Designing a minibinder against competence protein ComK

The target is competence protein ComK from Bacillaceae: MRSRYTITKQLMSMTGYFDRYGKMCTLVTETRKTFMVDQSPLEILDESIRCIGYDLKGAMITSKRLLGNVHHCPVLVNPIHRIVLFPTKSALHEECTWFNPVHIKRTISLNNQTTITFSNGQTITIPAKLSSFNCKIKRAEHLEEMTRDSIFFIINGHDHRMKKRKKKGNHLP

The starting binder is: MSELQLFFQDVADHLGELLPRARTARQYRRIEFLASLIIRAARNQGDPDFDDIDRLARRYRREARRRRRAAERAA

Predicted complex (target, then binder):
Amino acid sequence: MRSRYTITKQLMSMTGYFDRYGKMCTLVTETRKTFMVDQSPLEILDESIRCIGYDLKGAMITSKRLLGNVHHCPVLVNPIHRIVLFPTKSALHEECTWFNPVHIKRTISLNNQTTITFSNGQTITIPAKLSSFNCKIKRAEHLEEMTRDSIFFIINGHDHRMKKRKKKGNHLP
Amino acid sequence: MSELQLFFQDVADHLGELLPRARTARQYRRIEFLASLIIRAARNQGDPDFDDIDRLARRYRREARRRRRAAERAA
């Protein structure tokens, strides 16, 4: 069991569970490995976000400003690597699972639950309705899109029009 | 036996302690959840050395599910 974990692009999901002593730990599933971490999902999130100069509280405020006041809002974890995660339920509760939508290949409904297939073929089934889960995927993808240019201009000196001309984005057919 | 196998065995043994003490649908649902975590983690290793742990966790999940449904009908 790892004592600490910093979120990488390989993260597909994180699920919180209470160990035998009542401490919340995390099962981390990356594309090539699965392991347990002696930190809660919120601790992993906050620590990973602090590594890039802000914190989980700030990231949640930003998400709510951009998406509106929605329950279980997605979070921009890493604007440089463009990692956004969303939770299935309140992160204070066991079984809350955080997903990276980039790794979700397919979702299907089975017995009033949602079965998620990741890009590497692995699956997870959660007690959520398919429409609700797909809505959360769309919100997370939207947050990533909305923050794409803003993060770029903040990093490159706060004048996004001048930096955009260097990048050469042609949107005309 | 690897350190990861020993860890999974310890968690599976913990399920064996929880199941006989459980009485409520919520307690049984929690056992099902923990068993499912072990099943997922063991299968993700892609290593037959975890097949016994996987099989044991599936046994606990199946029994917990049966008892949960019985508890829900009685409620």
């Amino acid at each position: 069991m790892r004592s600490r974990y910093t979120i990488t692009k390989q993260l597909m999901s994180m699920t919180g569970y209470f160990d035998r002593y009542g401490k919340m730990c995390t099962l981390v599933t990356e594309t090539r490995k699965t392991f347990m971490v002696d930190q809660s999902p919120l601790e992993i999130l906050d620590e990973s976000i602090r590594c890039i100069g802000y914190d989980l509280k700030g990231a949640m405020i930003t998400s709510k400003r951009l998406l509106g006041n929605v329950h279980h809002c997605p979070v921009l974890v890493n604007p440089i690597h463009r990692i956004v995660l969303f939770p299935t339920k309140s992160a204070l509760h066991e079984e809350c699972t955080w997903f990276n939508p980039v790794h979700i290949k397919r979702t299907i409904s089975l017995n009033n639950q949602t079965t998620i297939t990741f890009s590497n073929g692995q699956t997870i089934t959660i007690p959520a309705k398919l429409s609700s889960f797909n809505c959360k995927i769309k919100r997370a993808e939207h947050l990533e899109e909305m923050t794409r240019d803003s993060i770029f201009f903040i990093i490159n000196g706060h004048d996004h029009r001048m930096k955009k001309r260097k990048k050469k984005g042609n949107h005309l057919p | 036996m690897s350190e990861l196998q020993l860890f999974f065995q310890d968690v599976a043994d913990h399920l064996g302690e929880l199941l006989p003490r459980a009485r409520t649908a919520r307690q049984y649902r929690r056992i099902e959840f923990l068993a499912s975590l072990i099943i997922r983690a063991a299968r993700n290793q892609g290593d037959p050395d975890f097949d016994d742990i996987d099989r044991l966790a599936r046994r606990y999940r199946r029994e917990a599910r049966r008892r949960r449904r019985a508890a829900e009908r009685a409620a």

All structures and outcomes here are computed, with each verdict set by a predicted interface score rather than an experiment.

Round 1. F8L/R29V/F33W/L34F is far inferior to the starting design by the score. In binder helix 2, Phe33 lies against target Thr15, Tyr17, Glu94 and Glu95, while Leu34 only grazes the target. Binder Phe8 and Arg29 make no lasting contact. The variant has no reliable placement. Two enlarged neighbours may crowd the interface, but no single swap can be blamed. The start remains the parent sequence.

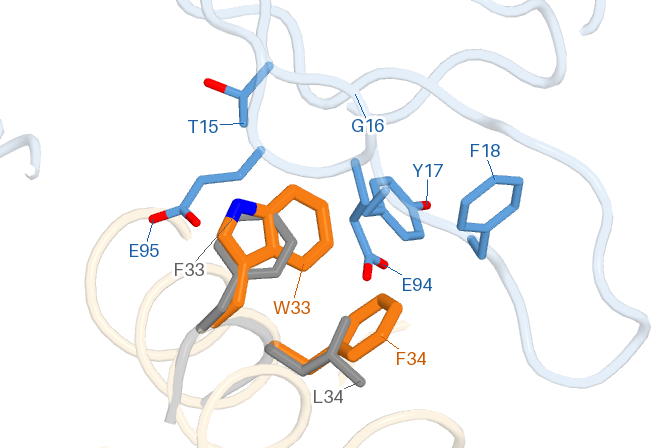
F33W and L34F on the parent pose near target Tyr17, Glu94 and Glu95, with old side chains gray, new ones orange and target residues blue. The close-ups each come from a single predicted structure, whose polar contacts are dashed; some don't hold up in repeat predictions, and the text doesn't count them.

Round 2. F33M/R40Q/N44S/Q45R, all in helix 2, is also far inferior by the score. The binder gives up the Phe33 ring and replaces two hydrogen-bonding residues: Arg40, which bonds to target Thr15, and Asn44, which bonds to target Thr34. Its Gln45 only brushes that threonine. These losses may add up, although the predicted complex is too uncertain to show how.

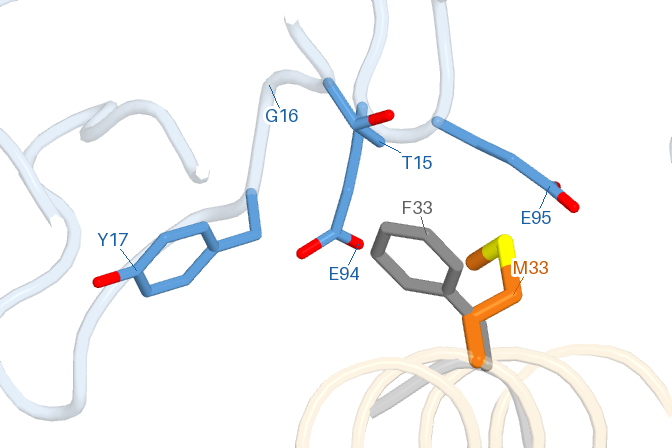
F33M on the parent pose, beside target Thr15, Tyr17, Glu94 and Glu95.

Round 3. By the score, the single swap I38L is far inferior. Binder Ile38, in helix 2, has no steady partner on the target, yet merely moving its side-chain branch leaves the binder without a dependable pose. The contacts do not explain this.

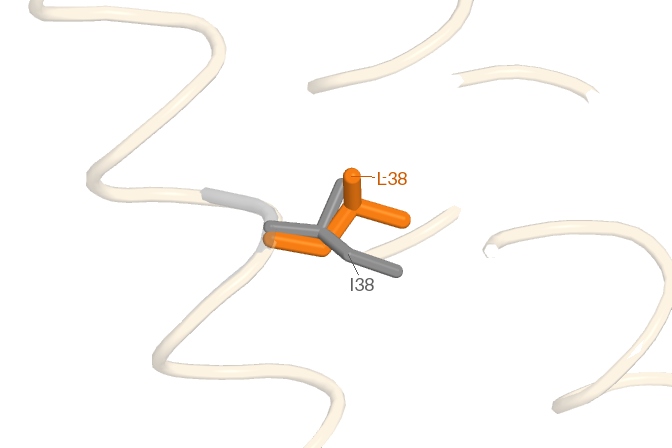
I38L on the parent pose, with no target residue near enough to draw.

Round 4. E17S/L34M/A41S/Q45E proves far inferior by the score. Glu17 in binder helix 1 forms a salt bridge with target Arg20, which serine cannot reproduce. The other three positions, in helix 2, skim the surface. Losing the charge pair is one possible cause, but the variant's placement is unresolved.

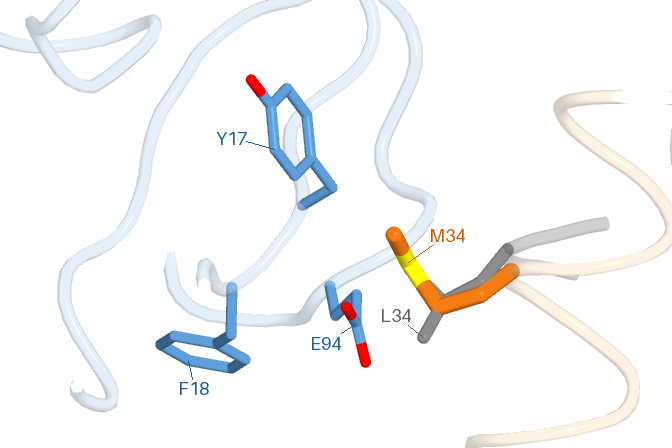
L34M beside target Tyr17, Phe18 and Glu94.

Round 5. N44W is inferior by the score. Binder Asn44 hydrogen-bonds to target Thr34 and rests against Gln122. Tryptophan touches both and spreads over target Met12, Thr29, Thr31, Lys33 and Asn120, but the hydrogen bond disappears. Wider coverage apparently fails to make up for a small, well-placed polar group.

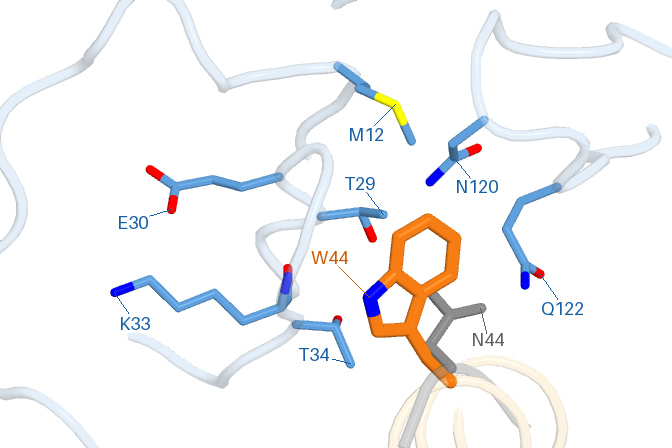
N44W among target Met12, Thr29, Lys33, Thr34, Asn120 and Gln122.

Round 6. L37R/I38L/R40Q/R69E is far superior by the score and becomes the parent sequence. In helix 2, binder Leu37 simply nestles against target Thr15, Tyr17 and Leu27. Arginine keeps the first two contacts and hydrogen-bonds to target Thr97 and the backbones of Gly16, Glu94 and Glu95, with a further backbone hydrogen bond to Tyr17. Its long stem and several donors seem well suited to bridging this strand and loop. Binder Leu38 now reaches target Tyr17, and Gln40 trades the old bond to target Thr15 for one to the Thr125 backbone. Position 69, in helix 3, stays out of the interface. The pose also shifts: binder Leu4 gains target Met36, and binder Phe7 gains target Asp19 and Cys25. Meanwhile, binder His14 and Glu17 leave target Arg20, and binder Arg30 loses its bond to the target's Phe18 backbone. The Arg37 network is an attractive explanation, but the gain belongs to all four swaps together. Notice that I38L, harmful alone, is carried forward in this new setting.

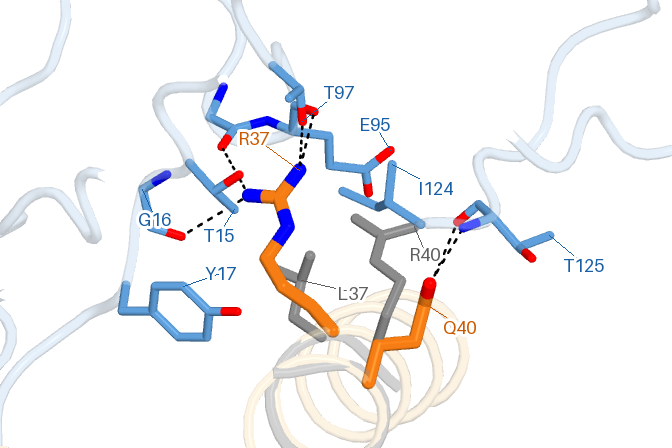
L37R and R40Q, with the old binder laid onto the new pose, near target Gly16, Tyr17, Glu94, Glu95, Thr97 and Thr125.

Round 7. Against the new parent sequence, E3F/V11F/F33K/Q45H is far inferior by the score. In binder helix 1, Glu3 hydrogen-bonds to the backbone of target Met1, and Val11 meets target Tyr17. Binder Phe33 now leans on target Glu95 and Pro127, while Gln45 stays marginal. No trustworthy pose emerges. A lost hydrogen bond, extra bulk at 11 or the missing ring at 33 could each contribute.

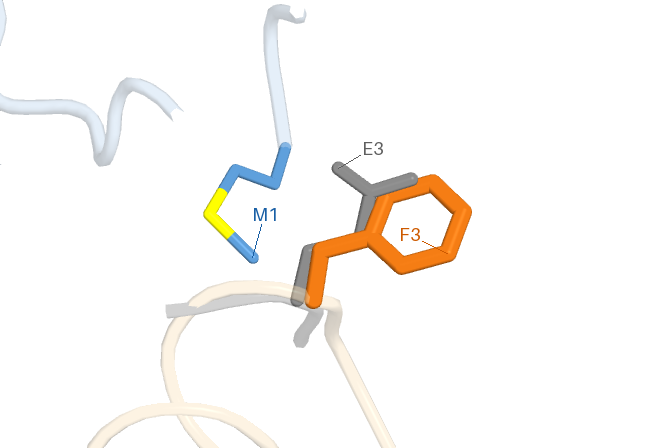
E3F on the parent pose, next to target Met1.

Round 8. Reversing one swap with Q40R gives a design far inferior by the score. Binder Gln40 sits against target Ile124 and Thr125 and bonds to the latter's backbone; with arginine, the binder cannot be placed reliably. This isolates the value of glutamine in the current parent sequence. Arginine fits the starting pose, so the shifted one probably needs a shorter, neutral amide.

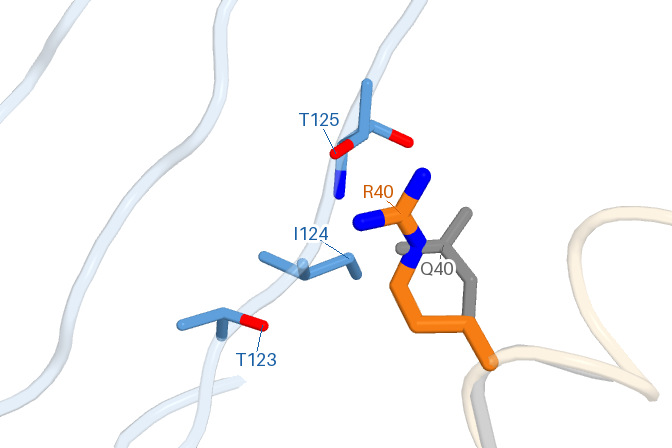
Q40R on the parent pose, alongside target Thr123, Ile124 and Thr125.

Round 9. The score rates R37L/A42V/R43E/R61L far inferior. Binder Ala42 and Arg43 in helix 2 and Arg61 in helix 3 have no persistent target contacts, whereas Arg37 makes side-chain hydrogen bonds that leucine cannot. Their loss is the likeliest reason the pose becomes uncertain, though the other swaps might disturb the binder's fold.

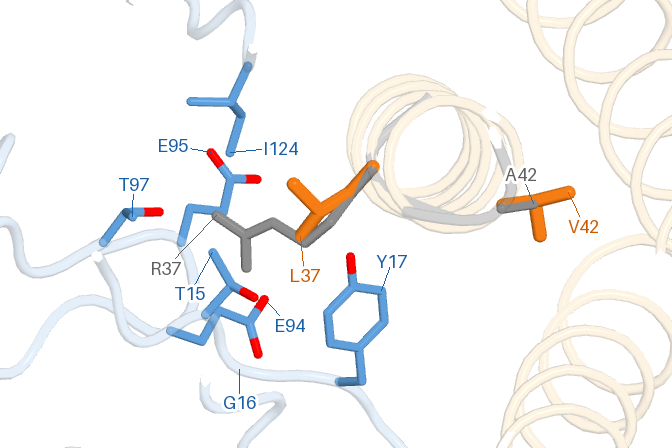
R37L and A42V with target Thr15, Tyr17, Glu94, Glu95, Thr97 and Ile124.

Round 10. E3R/R37K/Q40M/N44P comes out far inferior by the score. All four original binder residues make hydrogen bonds, Asn44 now to the backbone of target Thr123. Lysine retains arginine's charge but lacks its flat array of donors, methionine has no amide, and proline tends to break helices. Any of these, or the charge reversal at 3, might explain why no clear pose is found.

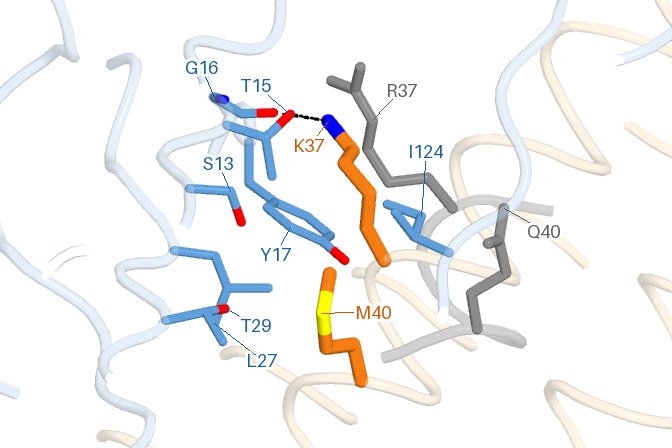
R37K and Q40M near target Thr15, Tyr17, Leu27 and Ile124.

Round 11. With F7L/F8M/R30E/L38E, the design is far inferior by the score. Binder Phe7 covers target Met1, Tyr17, Asp19, Cys25 and Met36, and binder Phe8 touches target Leu27. Besides removing both rings, the swaps turn the salt bridge from binder Arg30 to target Glu94 into a potential repulsion and replace the leucine beside target Tyr17 with a charge. Both glutamates look unfavorable, but there is no convincing pose to confirm it.

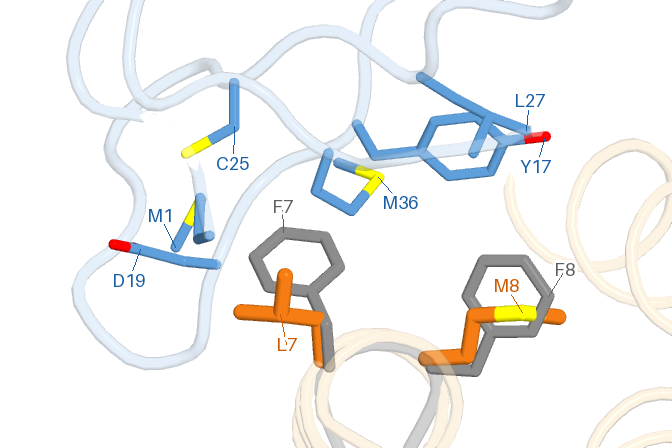
F7L and F8M on the parent pose, among target Met1, Tyr17, Leu27 and Met36.

Round 12. F7M/A42L is superior by the score, and both swaps join the parent sequence. Binder Met7 keeps target Met1 and Met36 but releases Tyr17, Asp19 and Cys25. Binder Leu42, like the alanine before it, has no steady target contact. Binder Glu3 settles against target Met1, and binder Phe8 takes over from Leu4 on target Met36. Helix 1 may seat better without the ring, or leucine may support the fold; this round cannot separate the two.

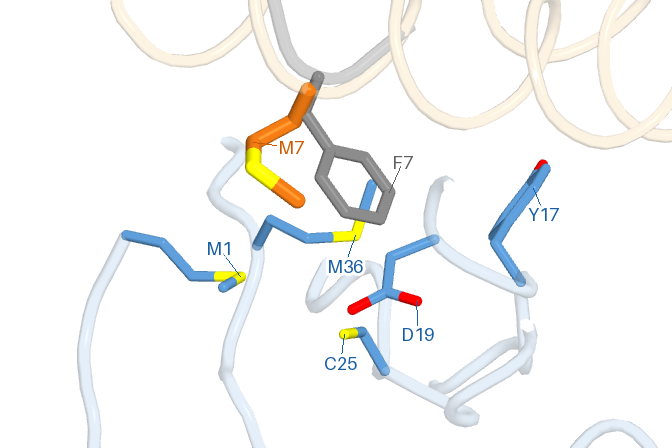
F7M with target Met1, Tyr17, Asp19, Cys25 and Met36.

Round 13. By the score, M7N is superior, so it is carried forward. Binder Asn7 touches target Met1 and Met36 just as methionine does, leaving the gain unexplained by contacts. A compact polar side chain may simply suit this spot on helix 1.

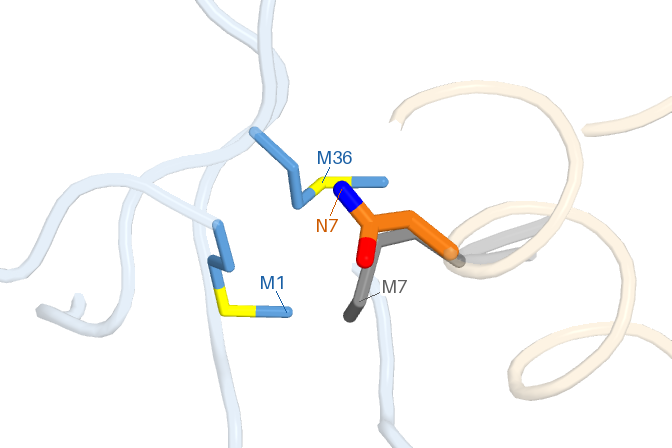
M7N beside target Met1 and Met36.

Round 14. H14Y is about level by the score, and the parent sequence keeps histidine. From binder helix 1, both rings contact target Phe18 and Gly22, with tyrosine exchanging target Asp19 for Arg20. The trade appears roughly even.

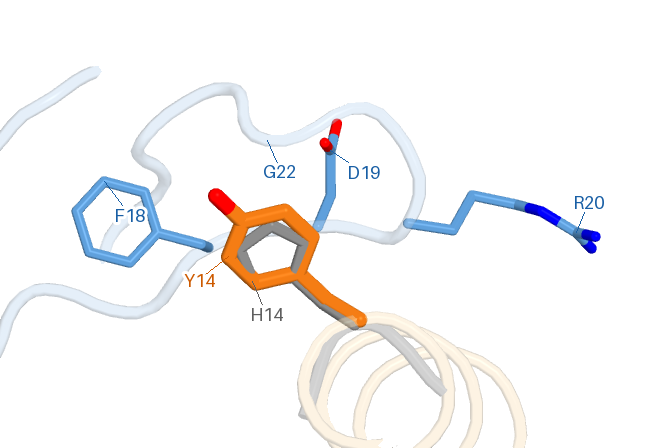
H14Y near target Phe18, Asp19, Arg20 and Gly22.

Round 15. E3R/L4R/F8I/D10Q, all in helix 1, is far inferior by the score. Binder Glu3 bonds to target Met1, Phe8 spans target Leu27 and Met36, and Asp10 lies against target Arg20; binder Leu4 is only in glancing contact. The variant finds no settled position. A more positive helix or the loss of the ring could be responsible, but neither is tested alone.

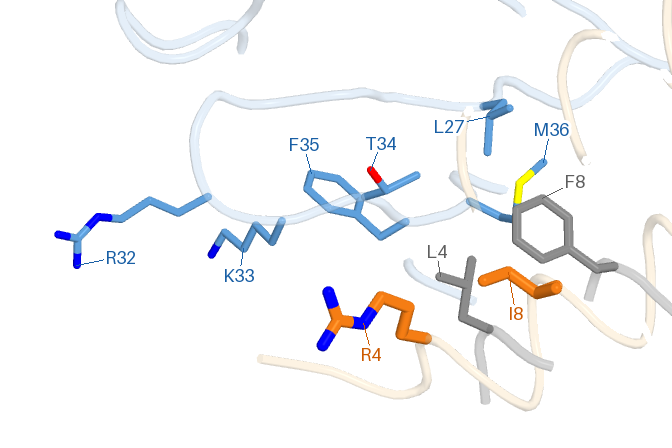
L4R and F8I with target Leu27, Arg32, Lys33, Thr34, Phe35 and Met36.

The best design comes from round 13. It carries F7N/L37R/I38L/R40Q/A42L/R69E, is far superior to the start by the score, and has a confidently predicted interface.

Its sequence is: MSELQLNFQDVADHLGELLPRARTARQYRRIEFLASRLIQALRNQGDPDFDDIDRLARRYRREARRRREAAERAA

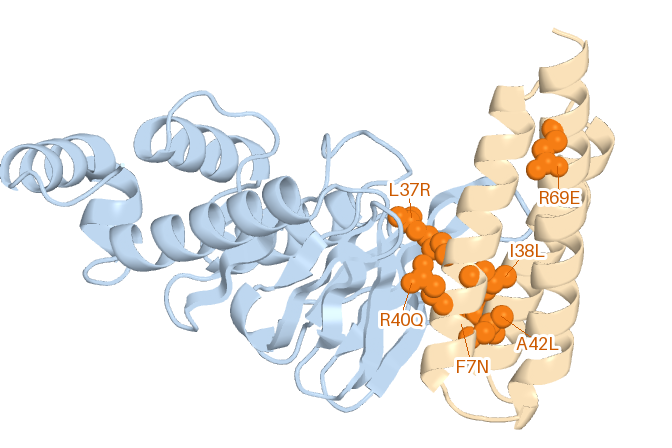
The final complex, with the target pale blue, the binder pale orange and side chains that differ from the start as orange spheres.

What does ComK want from a binder? The predictions favor a helix 2 that offers hydrogen bonds to the target's backbone: arginine at 37 for target Gly16, Glu94 and Glu95, glutamine at 40 for target Thr125, and asparagine at 44 for target Thr123. Around these, the best model has a positive charge at 30 facing target Glu94, and hydrophobic residues at 33, 34 and 38 against target Pro127, Phe18 and Tyr17, respectively.

On helix 1, the predictions favor asparagine over methionine at 7 and accept histidine or tyrosine at 14. Acidic residues at 3 and 10, phenylalanine at 8 and valine at 11 complete the modelled interface, though these are only probed in combination. In this pose, the clearest swap to avoid is arginine at 40. Combinations that replace binder Arg37, remove the rings at 8 or 33, or put acids at 30 and 38 also fare badly. Finally, the predictions do not reward contact for its own sake: tryptophan at 44 touches more of the target and is inferior, while the best design touches less of it at position 7 than its phenylalanine forerunner from round 6.